# Side-chain changes in a minibinder against a DUF3343 protein

Target, a DUF3343 domain-containing protein from Clostridiaceae: MEEFYLLTFKNTHDAIGCEKLLKEKKLMLQIMPTPTSMTKSCGISIKVSKESIEEIKALINRNELSVKVIYLYIERQFTVINIDK

Starting binder, 90 residues: SYSKIALNAAKEYFKENGKDTSKLRNKRNQDFLVYIIQKIMIEYGPNMSEKEIEKELAEIEKRIGKSEELSDEDKEFILEGAAIFFRKIQ

The site on the target combined a helical face (Thr12, His13, Ile16, Glu19, Lys23), strand residues (Gln30 to Pro33, and Ile44) and adjoining loops (Asn11, Thr34 to Thr36, Ser41 to Gly43). All structures and binding outcomes here were predicted by computer, and none was measured. Each candidate was built from and compared with the parent, the best design up to that point.

## 1. Gln38Ser + Lys39Tyr

Gln38Ser + Lys39Tyr was predicted to destabilize the complex severely. In the parent's helix 2, Gln38 hydrogen-bonded to target Thr12 and lay against target Ile16, while Lys39 formed a salt bridge with target Glu19. The candidate found no reliable binding position. Serine's shorter reach, the lost charge, or both may have been responsible.

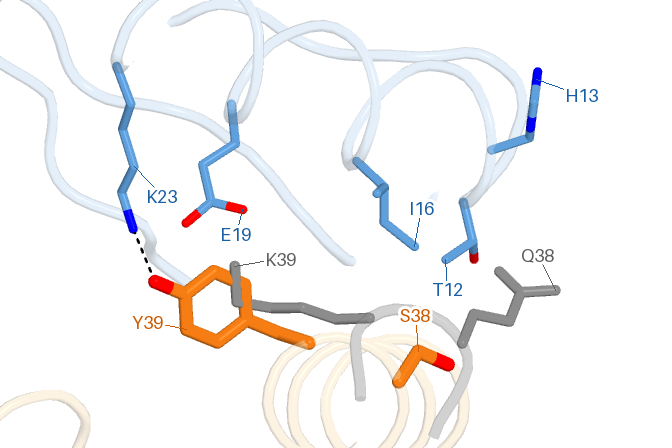
Lys39Tyr and Gln38Ser near target Thr12, Ile16, Glu19 and Lys23, with old side chains gray, new ones orange and target residues blue. Dashes in these pictures mark polar contacts in a single prediction; the discussion ignores those that don't recur across predictions.

## 2. Leu70Arg

Leu70Arg made the binder a far looser predicted partner. The loop leucine had rested on target Pro33, and with arginine the model could not place the binder convincingly. A charged group was probably a poor cover for the nonpolar proline ring.

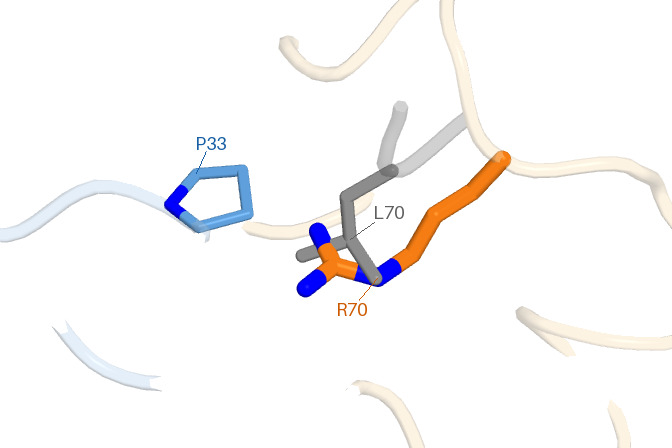
Leu70Arg beside target Pro33.

## 3. Arg63Gln

Computed against the parent, Arg63Gln was positive for binding. Arg63, in helix 3, had sat near the likewise positive target Lys23, so neutral glutamine plausibly relieved a repulsion. Gln63 grazed target Ile31, and binder Phe32 gained contact with target Met32. This candidate became the parent.

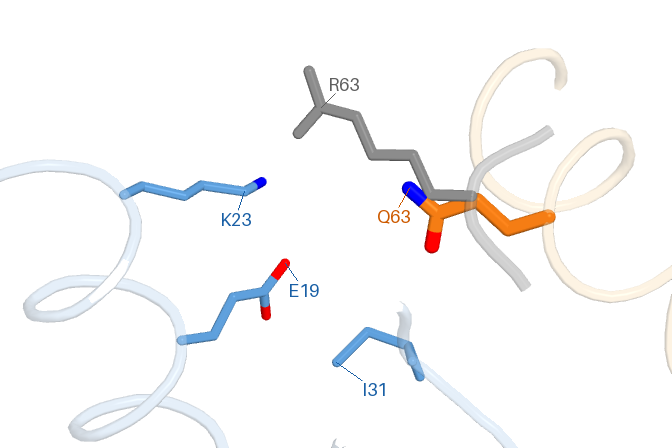
Arg63Gln with target Glu19, Lys23 and Ile31.

## 4. Lys27Ser + Phe32Asn

With Lys27Ser + Phe32Asn, predicted binding deteriorated sharply, and no dependable complex emerged. Both positions lay in helix 2. Lys27 had only brushed target Ser41 to Gly43, whereas Phe32 had covered target Ile31, Met32, Pro33 and Ile44. Putting a small polar amide on that hydrophobic patch seemed the likelier cause.

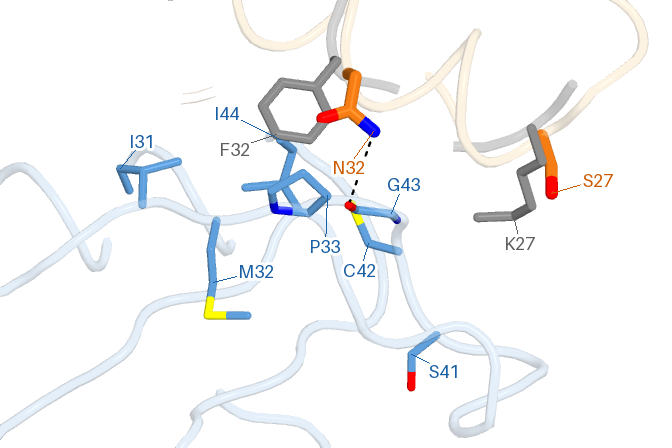
Phe32Asn and Lys27Ser with target Ile31 to Pro33 and Ser41 to Ile44.

## 5. Phe32Met + Glu69Ser

For modelled binding, Phe32Met + Glu69Ser was detrimental. The methionine kept target Pro33 and Ile44 but lost target Ile31 and Met32. In the binder's loop, Ser69 only skimmed target Pro33, against which Glu69 had packed. Either loss could have mattered.

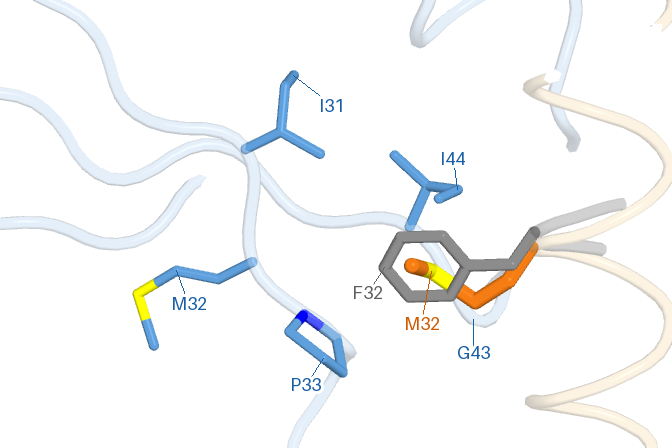
Phe32Met with target Ile31, Met32, Pro33 and Ile44.

## 6. Ser3Glu + Ile64Phe + Glu69Phe

Ser3Glu + Ile64Phe + Glu69Phe destabilized the predicted complex. Positions 3 (helix 1) and 64 (helix 3) had no lasting hold on the target before or after, and Phe69 lay on target Pro33 as the glutamate had. The contacts did not explain the decline.

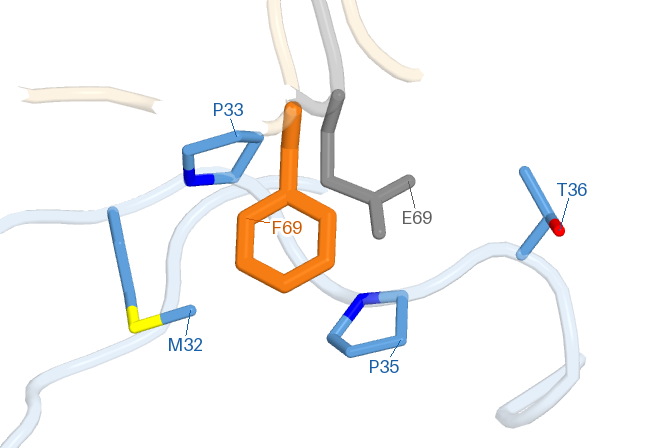
Glu69Phe with target Met32, Pro33, Pro35 and Thr36.

## 7. Arg28Gln + Glu69Asp

Given Arg28Gln + Glu69Asp, the target was expected to find the binder a much looser partner. From helix 2, Arg28 had stretched across target Pro33 and Gly43 and hydrogen-bonded to the backbone of target Thr34. Glu69 had also met target Pro33. Both replacements were shorter, which may explain why no credible arrangement was found.

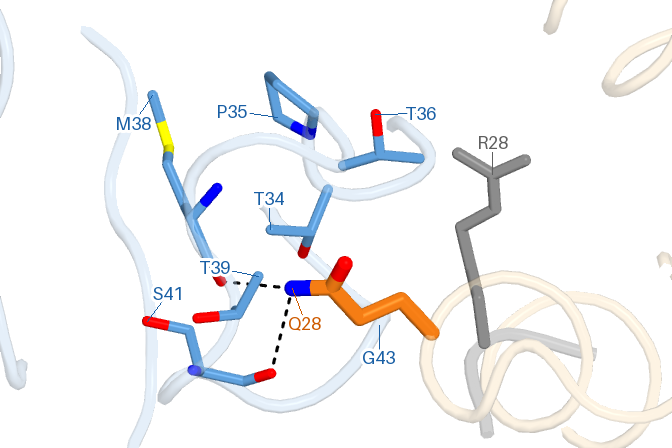
Arg28Gln near target Thr34, Pro35, Thr36 and Gly43.

## 8. Ser3Glu + Phe32Leu

Ser3Glu + Phe32Leu came out positive for computed binding. Glu3 made no persistent contact, and Leu32 kept target Pro33 and Ile44 while giving up target Ile31 and Met32. Methionine had made the same contacts in candidate 5, so these alone did not explain the gain. Leucine's branched shape may have fitted better, though it was not tested alone. Both changes were carried forward.

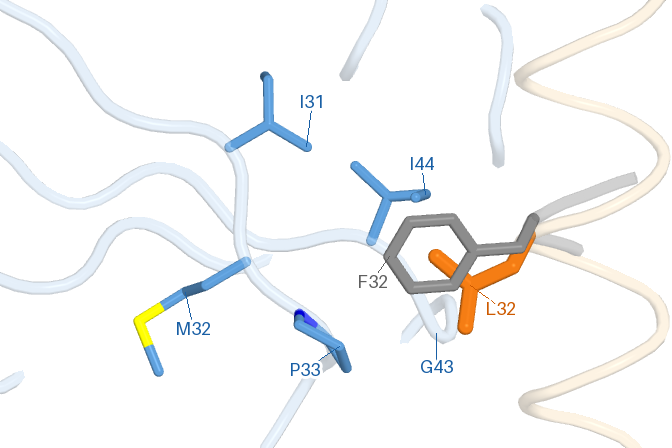
Phe32Leu with target Ile31, Met32, Pro33 and Ile44.

## 9. Leu32Thr + Lys66His + Ser67Pro

Under Leu32Thr + Lys66His + Ser67Pro, predicted binding fell steeply. The smaller Thr32 retained only target Ile44. In helix 3, position 66 lost its light touch on target Gln30, and position 67 left target Pro33.

Binder Gly65 gained a backbone hydrogen bond to target Ile31, but Gln63 lost the packing and hydrogen bond it had by then formed there. Binder Lys27 also lost its bond to the backbone of target Ser41. Proline may have distorted the helix, compounding the thinner packing.

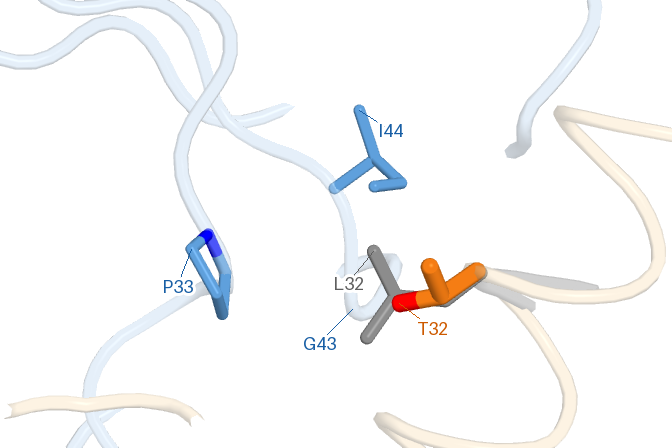
Leu32Thr with target Pro33, Gly43 and Ile44.

## 10. Asp31Glu + Lys39Gln

Asp31Glu + Lys39Gln was strongly detrimental to predicted binding, leaving no trustworthy complex. Asp31, in helix 2, had nestled against target Cys42 and Gly43 and hydrogen-bonded to the latter's backbone. An extra methylene could have spoiled that geometry. Gln39 removed a positive charge near target Lys23, but also the means of forming a salt bridge with target Glu19.

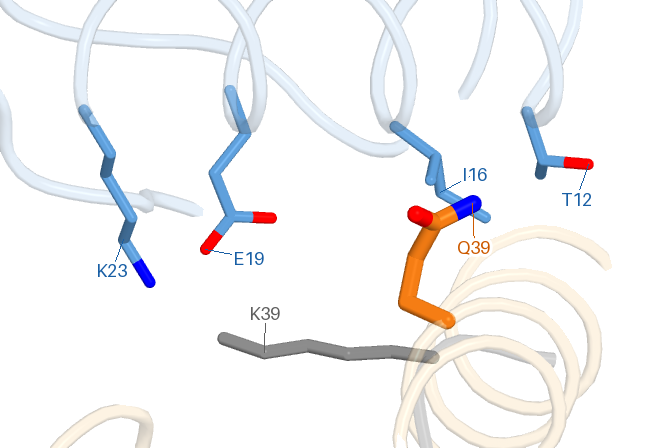
Lys39Gln laid onto the parent's pose, with target Ile16, Glu19 and Lys23.

## 11. Arg28Phe + Tyr35Ser

Arg28Phe + Tyr35Ser greatly destabilized the modelled complex, and its arrangement became uncertain. Phenylalanine could not supply Arg28's hydrogen bonds to target Thr34 and Thr36. Tyr35, in helix 2, had spanned target Ile16, Ile31 and Ile44 and hydrogen-bonded to target Glu19. Serine kept a hydroxyl but presumably lacked the bulk and reach for either role.

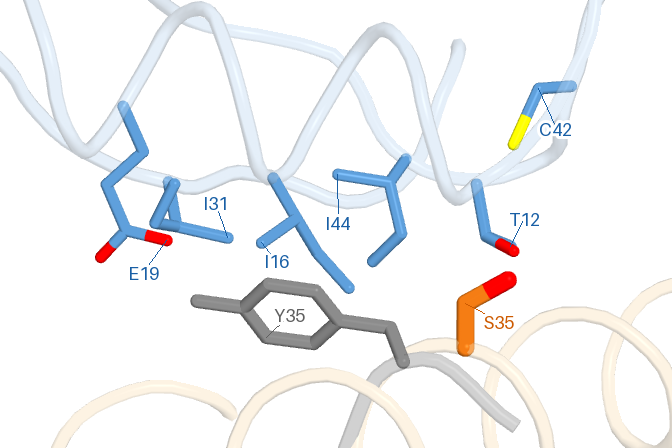
Tyr35Ser laid onto the parent's pose, with target Ile16, Glu19, Ile31 and Ile44.

## 12. Ile64Phe + Glu68Gly

Ile64Phe + Glu68Gly gave the target a tighter predicted partner. In this parent Ile64 touched only target Pro33, while the larger Phe64 also reached target Ile31 and Ile44. Loop position 68 stayed clear of the target. Binder Leu32 gained target Gly43, Lys39 gained target Ile16, Ser67 shifted from target Pro33 to Met32, and Lys27 lost its bond to target Ser41.

Phe64 had made no stable contact in candidate 6, so its fit here may have depended on the smaller Leu32 or the flexible Gly68. Both changes were kept.

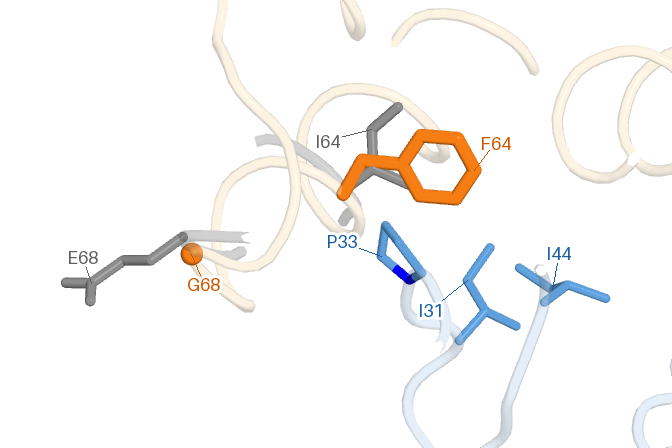
Ile64Phe and Glu68Gly with target Ile31, Pro33 and Ile44.

## 13. Glu3Ser + Arg28Val + Asp31Glu

Computed against the parent, Glu3Ser + Arg28Val + Asp31Glu was heavily negative for binding, with no settled placement. Glu3 had merely grazed target Thr12. The likelier costs were valine's inability to replace Arg28's bond to the backbone of target Thr34, and a longer acid beside target Gly43.

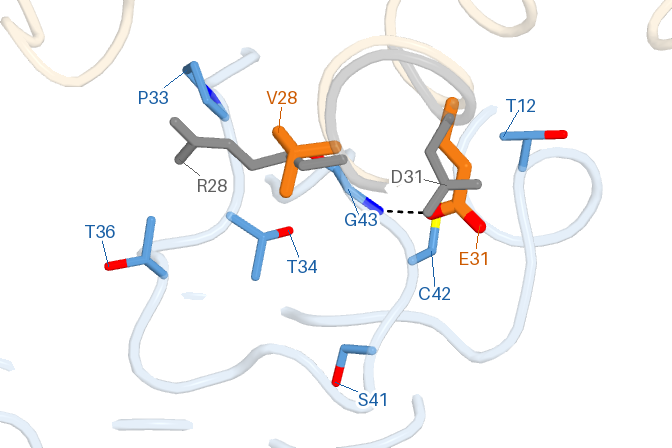
Asp31Glu and Arg28Val with target Pro33, Thr34, Cys42 and Gly43.

## 14. Asp31Met + Ser67Gly

Predicted binding deteriorated badly with Asp31Met + Ser67Gly, and the model offered no firm complex. Methionine lacked the carboxylate suited to bonding with the backbone of target Gly43. Glycine removed the side chain that had met target Met32 and may have loosened helix 3. Their effects could not be separated.

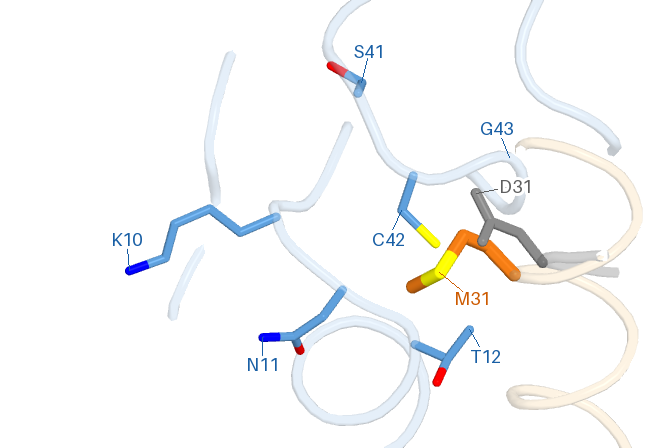
Asp31Met laid onto the parent's pose, with target Ser41, Cys42 and Gly43.

## 15. Lys66Pro

As far as predicted binding went, Lys66Pro was detrimental. Lys66 had lain against target Gln30, which proline scarcely reached. Binder Arg28 also lost target Pro33, and Lys39 lost target Ile16. Proline has no backbone NH to sustain a helix, so it may have shifted the wider interface.

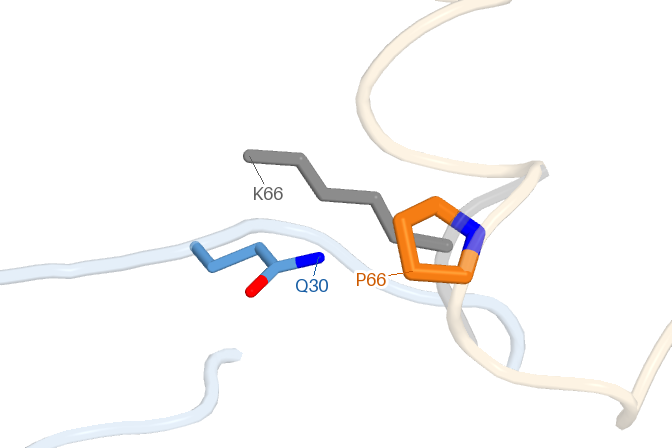
Lys66Pro beside target Gln30.

## 16. Lys4Glu + Lys15Arg + Gln38Leu

Lys4Glu + Lys15Arg + Gln38Leu stabilized the predicted complex. The two helix 1 positions stayed off the target. Leu38 gave up glutamine's hydrogen bond to target Thr12 and only brushed target Ile16, while binder Glu3 gained a hydrogen bond to the backbone of target His13. That bond may have helped, but no single change could be credited. All three were carried forward.

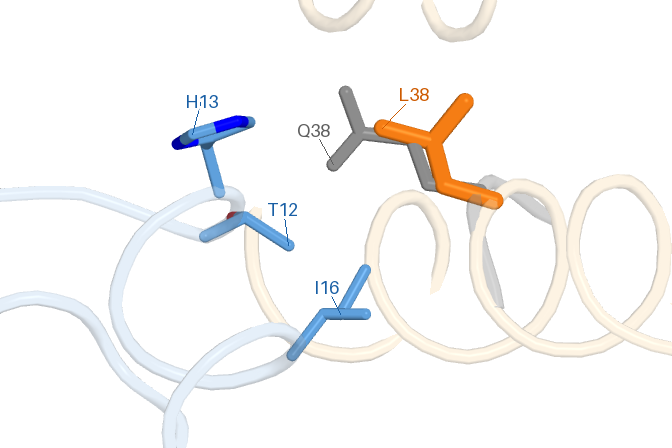
Gln38Leu with target Thr12, His13 and Ile16.

## 17. Gln63Phe

Gln63Phe left the binder a much looser partner in the prediction. Gln63 had packed against target Ile31 and hydrogen-bonded to its backbone. The ring could not make that bond and lay on target Gln30 instead, while binder Lys66 lost its contact there. The exposed backbone apparently preferred a neutral polar partner.

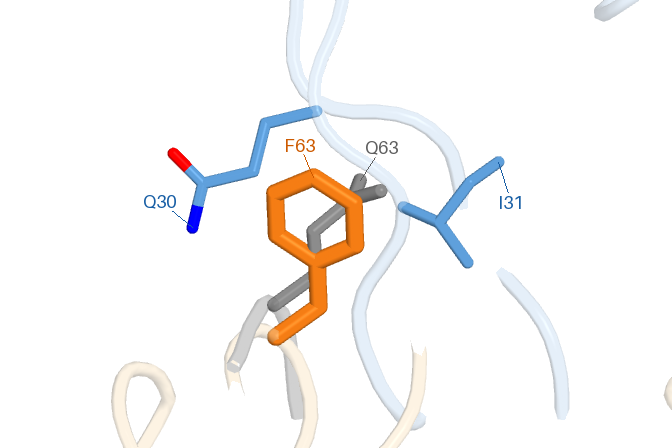
Gln63Phe with target Gln30 and Ile31.

## The final design and what the target wants

Candidate 16 was the best overall, with a confidently modelled interface and far better predicted binding than the start. It carried Ser3Glu + Lys4Glu + Lys15Arg + Phe32Leu + Gln38Leu + Arg63Gln + Ile64Phe + Glu68Gly.

Final binder: SYEEIALNAAKEYFRENGKDTSKLRNKRNQDLLVYIILKIMIEYGPNMSEKEIEKELAEIEKQFGKSGELSDEDKEFILEGAAIFFRKIQ

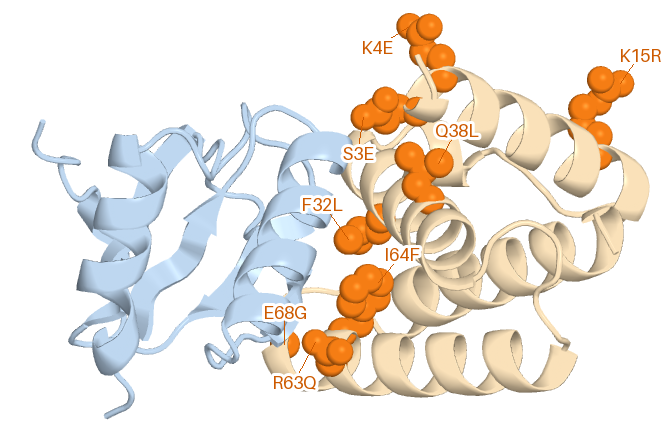
The final complex, with the target pale blue, the binder pale orange and side chains that differ from the start as orange spheres.

The predictions favored hydrophobic cover over target Ile31, Pro33 and Ile44, shared among binder Leu32, Tyr35, Phe64 and Leu70. Around it, they favored polar side chains of suitable reach: Arg28 for the backbone of target Thr34, Asp31 for that of target Gly43, and Gln63 for that of target Ile31. Binder Tyr35 and Lys39 served target Glu19, while Gln38's hydrogen bond appeared dispensable.

Single changes argued against arginine at binder position 70, arginine or phenylalanine at 63, and proline at 66. Combined changes suggested, less directly, avoiding small polar residues at 32 and 35, a longer side chain at 31, and loss of the positive residues at 28 and 39.